Substitutions in a nanobody against a small Bacillus protein

A single tyrosine, set in a loop next to an aspartate, was the most distinctive residue of the site. Near it lay a helix bearing both acidic and nonpolar side chains, and a glycine-rich loop. The target was UPF0346 protein Q75_08070 from Bacillus coahuilensis, and the binder was a nanobody of 118 residues. Every structure and binding effect described here was a computational prediction, and none was measured.

Target sequence: MRKSFYHFLMRYRGGRPGDDISEFAEAAFLDHGFPKATEDYHEICHYLELNGDYLSSMTTFDKVYEEYLIWEK

Starting nanobody: EVQLQASGGGLVQPGGSLRLSCAASGITFSSYSMSWYRQAPGKQREVVATITYKGRPLYQDSVEGRFTISRDMAKNTVYLQMNSLKPEDTAVYFCNARLRGSKGESYWGQGTQVTVSS

This is the structural model for those sequences.
Amino acid sequence: MRKSFYHFLMRYRGGRPGDDISEFAEAAFLDHGFPKATEDYHEICHYLELNGDYLSSMTTFDKVYEEYLIWEK
Amino acid sequence: EVQLQASGGGLVQPGGSLRLSCAASGITFSSYSMSWYRQAPGKQREVVATITYKGRPLYQDSVEGRFTISRDMAKNTVYLQMNSLKPEDTAVYFCNARLRGSKGESYWGQGTQVTVSS
Repeated sequence: MRKSFYHFLMRYRGGRPGDDISEFAEAAFLDHGFPKATEDYHEICHYLELNGDYLSSMTTFDKVYEEYLIWEK
Repeated sequence: EVQLQASGGGLVQPGGSLRLSCAASGITFSSYSMSWYRQAPGKQREVVATITYKGRPLYQDSVEGRFTISRDMAKNTVYLQMNSLKPEDTAVYFCNARLRGSKGESYWGQGTQVTVSS
């Protein structure tokens, strides 16, 4: 059974200082509103555009989402 | 150059309080999200609280209701008020600044030790 994007993202917690993906994962962990059950790229994008003021760049999200798609296969 | 100096750590009994300060230079808070992380011996560094560039606070579940993150724009300082401290809060605490935008630049202060023990 496939895991959601949020569950995949959480594997990046505890990374090296300065790692933008790790810092995204840590902030998303604090964000109680993060959509934890969805896999849909556009739903997550929409959420982050409105509520993701902790995310430095959508490029960081895109990098992780591409890894998620690879892992999901 | 960006510099972050964390201070305010110390030894405190369970149930006590401490206030951590992170004095920043070389940044403008409106462009950065500021966070407190902690690292206990033998454990991975973890985020405790973030205040976003818009001033929105976010907390880890284990500290919500006990810790308060805030910032003083005039003093260019971020605070972590820690109340009802528990032995499991024992760790080195670090402040972090992450620039919003495409570069993803972040900066870290030196740690300040918090020890909660009888």

Residues are numbered sequentially along each chain, without an antibody numbering scheme. At the start, the binder's CDR2 met target N51, D53 and Y54, its framework lay against target E26 and L30, and its CDR3 reached target G18, D20, E23 and S56. Each variant was made from, and compared with, the parent sequence, meaning the best design up to that point. Substitutions always refer to the binder.

The first variant, K54→H with R56→M in CDR2, was predicted to bind worse. R56 had formed a salt bridge with target D53 and a hydrogen bond to the backbone of target N51, whereas K54 only grazed that aspartate. Methionine can make neither of the arginine's bonds, a plausible cost, but the variant could not be placed reliably and the substitutions were not separated.

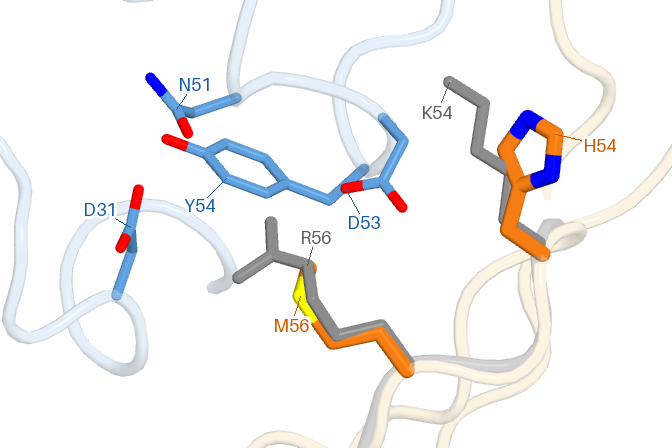
R56→M and K54→H laid onto the parent's pose near target D53 and N51, with old side chains gray, new ones orange and target residues blue. Only one of the repeated predictions is pictured each time, with dashes for its possible hydrogen bonds; only those that persist from model to model count as bonds in the text.

L99→Q with S106→L, in CDR3, was computed to be detrimental to binding. L99 had hardly met the target, but S106 had hydrogen-bonded to target E23. Leucine has no hydroxyl to offer a carboxylate, although without a dependable model of this complex the explanation remained tentative.

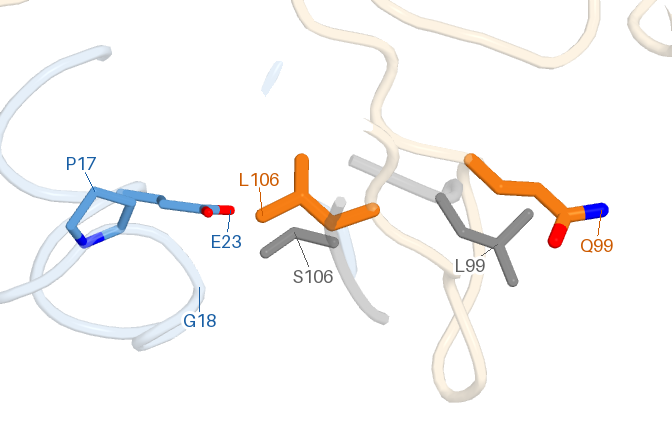
S106→L and L99→Q, with target P17, G18 and E23.

For T50→L in CDR2, binding was expected to rise sharply. Threonine had only brushed target L30, while leucine packed against target A27 and Y54. The longer nonpolar side chain apparently filled a hydrophobic space, outweighing the loss of binder S33's hydrogen bond to the backbone of target D53. This variant became the parent sequence.

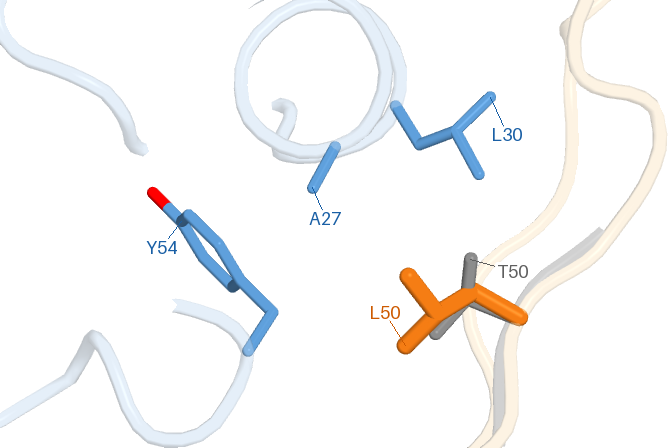
T50→L, with target A27, L30 and Y54.

Modelled with the target, the variant carrying S33→N in CDR1 and R98→S in CDR3 seemed a weaker binder. N33 gained hydrogen bonds to the backbone of target D53 and Y54. S98 could hydrogen-bond to target E23, but lost the arginine's salt bridge there, its bond to the target G18 backbone and its packing on target D20 and S56. Those losses may have outweighed the gains.

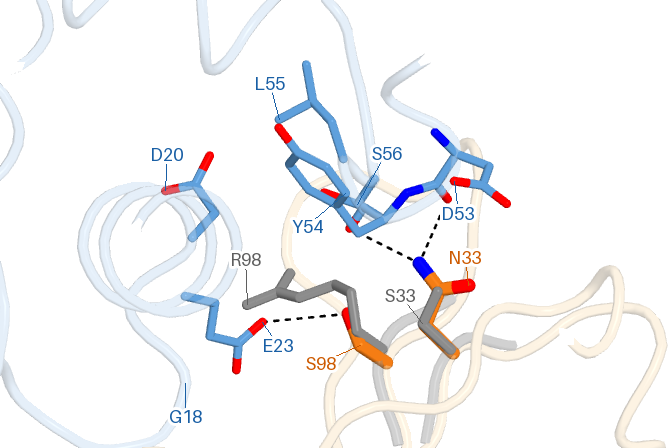
R98→S and S33→N, with target residues including G18, E23, D53 and Y54.

When T52→N was put into CDR2, predicted affinity fell steeply. Threonine had hydrogen-bonded to target D53 while packing against both it and target Y54. Asparagine is also polar but lacks the branched shape and methyl group, which may have mattered; no trustworthy pose emerged to check this.

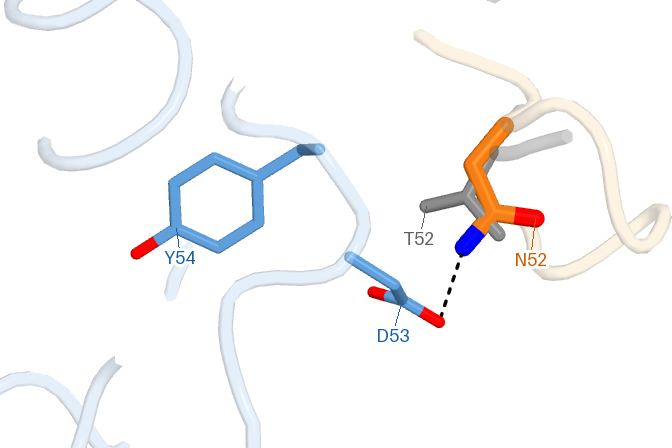
T52→N, with target D53 and Y54.

The variant with R56→Q and G101→P was dropped, as it was predicted to bind worse. Q56 kept neither arginine bond, and P101 in CDR3, lacking an amide hydrogen, lost glycine's backbone hydrogen bond with target S56. Binder K54 took up a salt bridge with target D53, but binder T52 lost its hydrogen bond there. Either substitution could have been responsible.

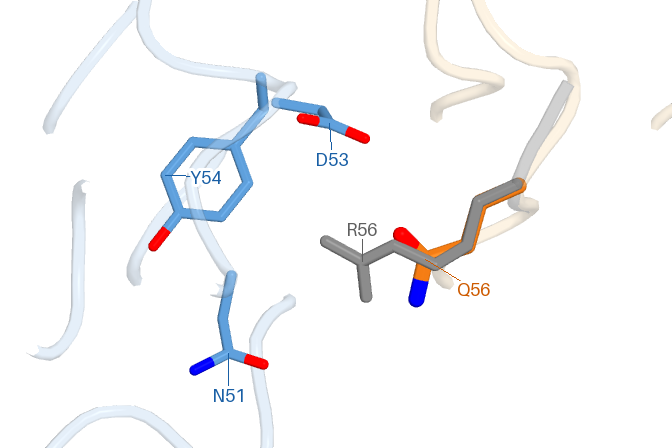
R56→Q, with target N51, D53 and Y54.

For L50→W, the prediction was much worse binding. Tryptophan kept leucine's contacts with target A27 and Y54 and reached target E23. However, framework residues Y37 and Q60 lost their packing on target E26 and L30, and binder V47 lost its backbone hydrogen bond to E26. The bulky ring probably pushed the framework off the helix.

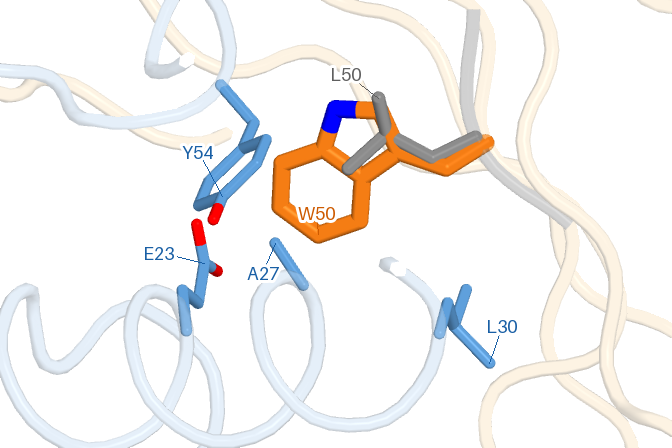
L50→W, with target E23, A27, L30 and Y54.

L58→M in CDR2 was predicted to be beneficial for binding. Methionine preserved leucine's packing on target L30 and Y54 and added target D31, presumably because its unbranched, flexible chain reached further. It was carried forward in the parent sequence.

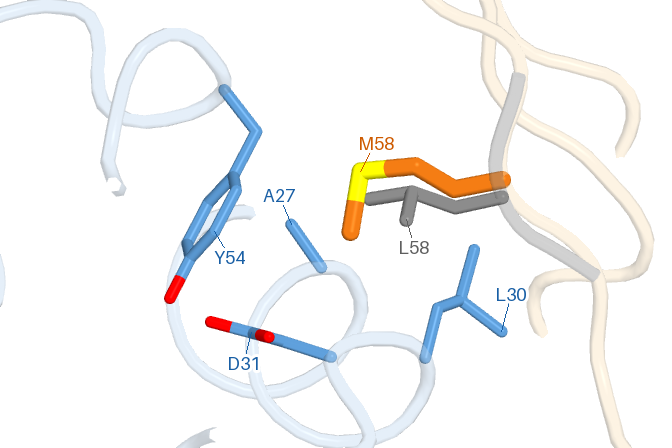
L58→M, with target A27, L30, D31 and Y54.

With M58→H, the model expected binding to fall a long way. Histidine still touched target L30 but gave up target D31 and Y54. A rigid, polar ring seemed unable to span the surface that methionine had covered.

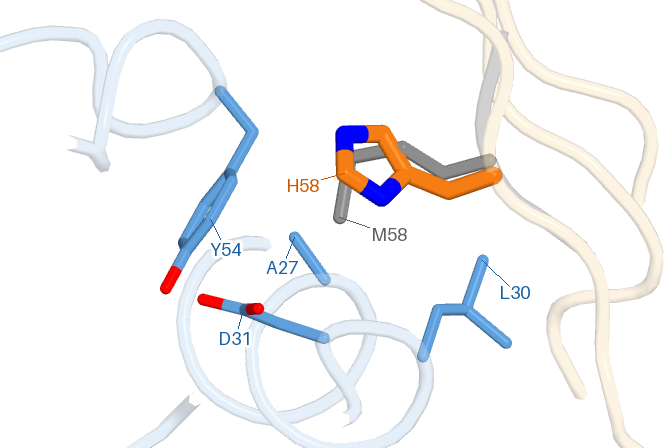
M58→H, with target A27, L30, D31 and Y54.

The variant combining S33→F with R100→H in CDR3 appeared, as modelled, to bind more weakly. Where serine had scarcely touched, phenylalanine packed along the target loop from D53 to S56, and position 100 stayed marginal with either residue. The contacts did not explain the decline.

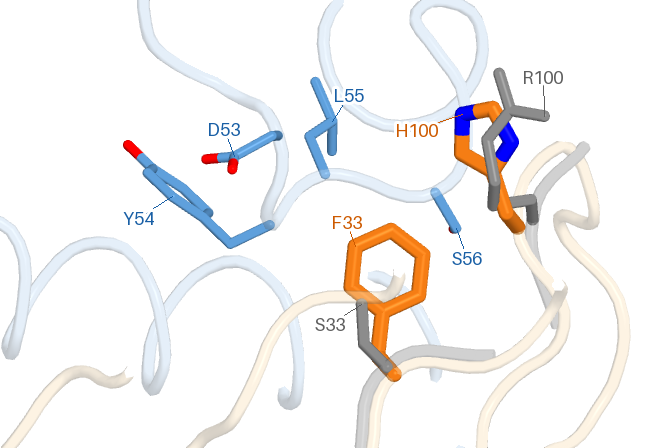
S33→F and R100→H, with target D53, Y54, L55 and S56.

On introducing S33→Q with K103→S in CDR3, predicted affinity rose. Q33 packed on target Y54 and hydrogen-bonded to its backbone, and S103 settled against target T59, where lysine had held no lasting contact. Binder E105 gained a salt bridge with target R16, and binder L50 shifted from target Y54 to L30. Neither substitution could be credited alone, and both entered the parent sequence.

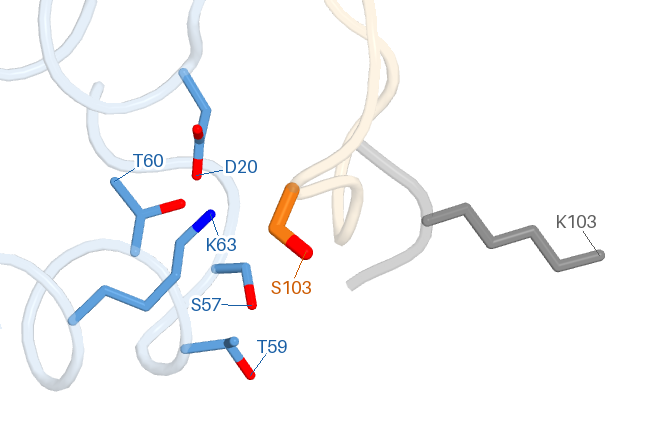
K103→S, with the old binder laid onto the new pose near target S57, T59 and T60.

The variant with R98→F and S106→M was set aside, with far weaker binding predicted. Both new side chains packed on the target, but the salt bridge and hydrogen bond these positions had made with target E23 disappeared, as did their bonds to the target G18 backbone. Binder Y37 gained a hydrogen bond to E23, yet nonpolar packing seemed a poor exchange in this acidic patch.

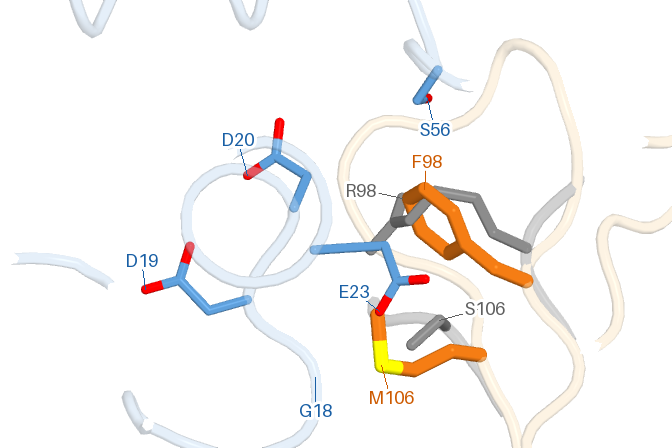
R98→F and S106→M, with target residues including G18, D20 and E23.

The reversion M58→L meant much worse predicted binding. Leucine retained target L30 and Y54 but again missed target D31. The direction agreed with the earlier comparison, although so small a change in contacts hardly explained the size of the drop.

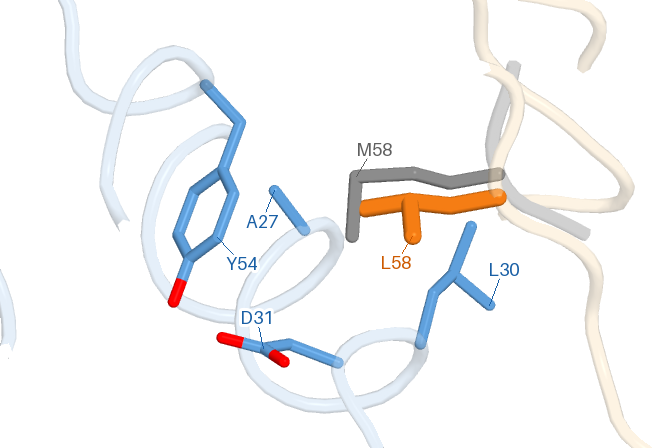
M58→L, with target A27, L30, D31 and Y54.

G101→P on its own was computed to be very detrimental to binding. The backbone hydrogen bond with target S56 vanished again, and binder Q33, Y37 and Q44 lost contacts. A new salt bridge from binder R100 to target E23 did not compensate. Proline probably both removed a donor and reshaped CDR3.

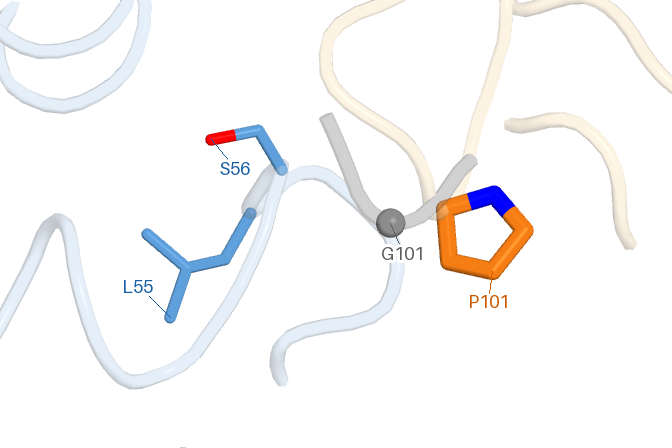
G101→P, with target L55 and S56.

For G104→Y in CDR3, a large fall in binding was expected. Glycine had skimmed target G18 and D20, and tyrosine found no stable partner. Binder R45, N96 and S103 lost their contacts with target P17, E23 and T59, respectively, suggesting that the loop needed glycine's small size or backbone freedom.

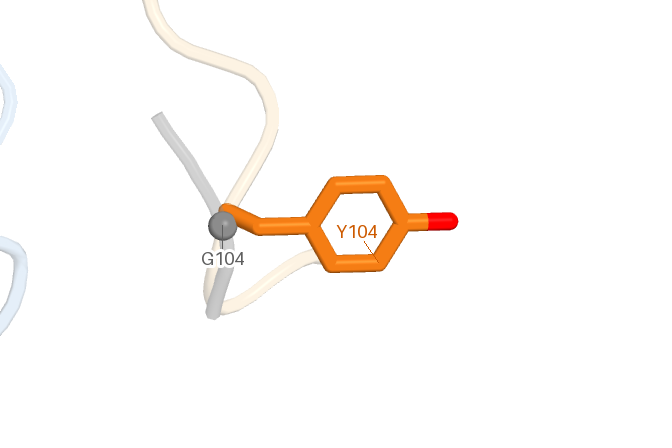
G104→Y, with no target residue close enough to be drawn.

The model of L50→S with N96→Y in CDR3 suggested a much weaker binder. L50 had packed on target A27 and L30, and N96 had hydrogen-bonded to target E23. Serine could have left a gap and tyrosine could have crowded the glutamate, but the pose was too uncertain to tell.

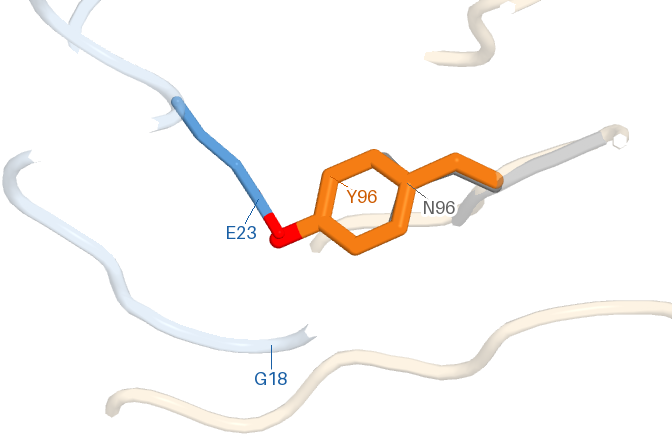
N96→Y laid onto the parent's pose, with target G18 and E23.

When R98→K was introduced, predicted affinity dropped greatly. Lysine formed salt bridges with target D20 and E23, but lost the hydrogen bond to the target G18 backbone and the packing on target S56. Binder Q33, R45 and T52 also lost contacts. Charge alone was apparently insufficient, and arginine's broad guanidinium group seemed to tie the acidic patch to the neighbouring loop.

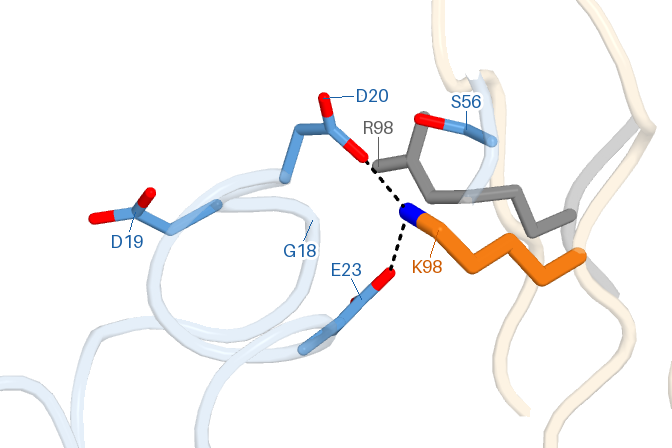
R98→K, with target residues including G18, D20, E23 and S56.

The S106→R variant was discarded, its predicted binding being far worse. Arginine made salt bridges with target D20 and E23, but serine's backbone hydrogen bond with target G18 was lost, along with the hold of binder Y37 and V47 on target E26. The long side chain probably displaced the binder despite its suitable charge.

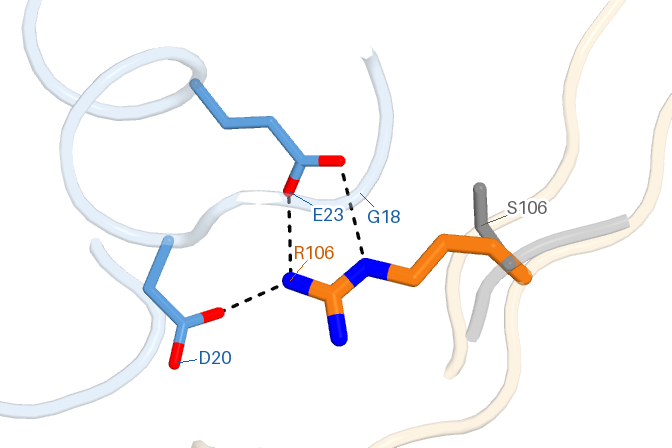
S106→R, with the old binder laid onto the new pose near target G18, D20 and E23.

With S106→G, the expected result was much poorer binding. Glycine kept the backbone bond with target G18 but could not hydrogen-bond to target E23, and small gains by binder R45 and R98 did not make up for it. Together with the larger replacements, this suggested that the position needed both a compact side chain and a hydroxyl.

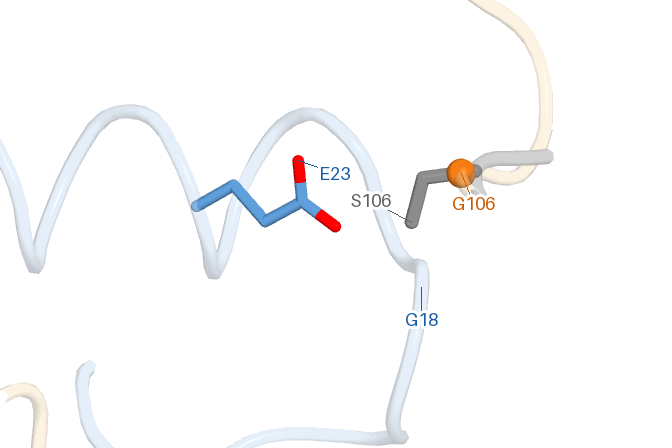
S106→G, with target G18 and E23.

The best design overall carried S33→Q, T50→L, L58→M and K103→S. It was predicted to bind far better than the starting nanobody, and its interface was modelled with confidence.

Final nanobody: EVQLQASGGGLVQPGGSLRLSCAASGITFSSYQMSWYRQAPGKQREVVALITYKGRPMYQDSVEGRFTISRDMAKNTVYLQMNSLKPEDTAVYFCNARLRGSSGESYWGQGTQVTVSS

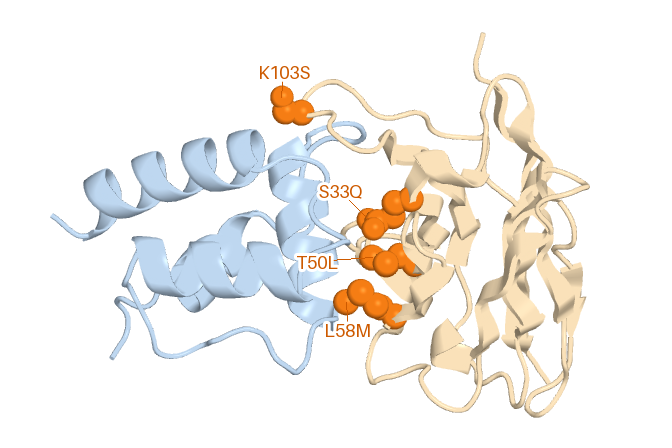
The whole final complex, with the target pale blue, the binder pale orange and the side chains that differ from the start as orange spheres.

Against the target's A27, L30 and Y54, the predictions favored medium-sized nonpolar side chains: leucine at binder position 50 and methionine, which also reached target D31, at 58. These left room for framework Y37 and V47 to rest on target E26. At the target's D53 and Y54 they favored binder T52 and, on evidence from paired substitutions only, R56 and Q33, the latter accompanied by S103 against target T59. Around target G18 and E23 they favored precisely placed hydrogen bonds from binder R98 and S106, with N96 alongside, and glycine was preferred at 101 and 104.

The predictions disfavored bulky rings at 50 and 104, histidine at 58, asparagine at 52, proline at 101 and every tested replacement of R98 or S106. Extra packing or salt bridges generally did not pay when they displaced existing backbone hydrogen bonds.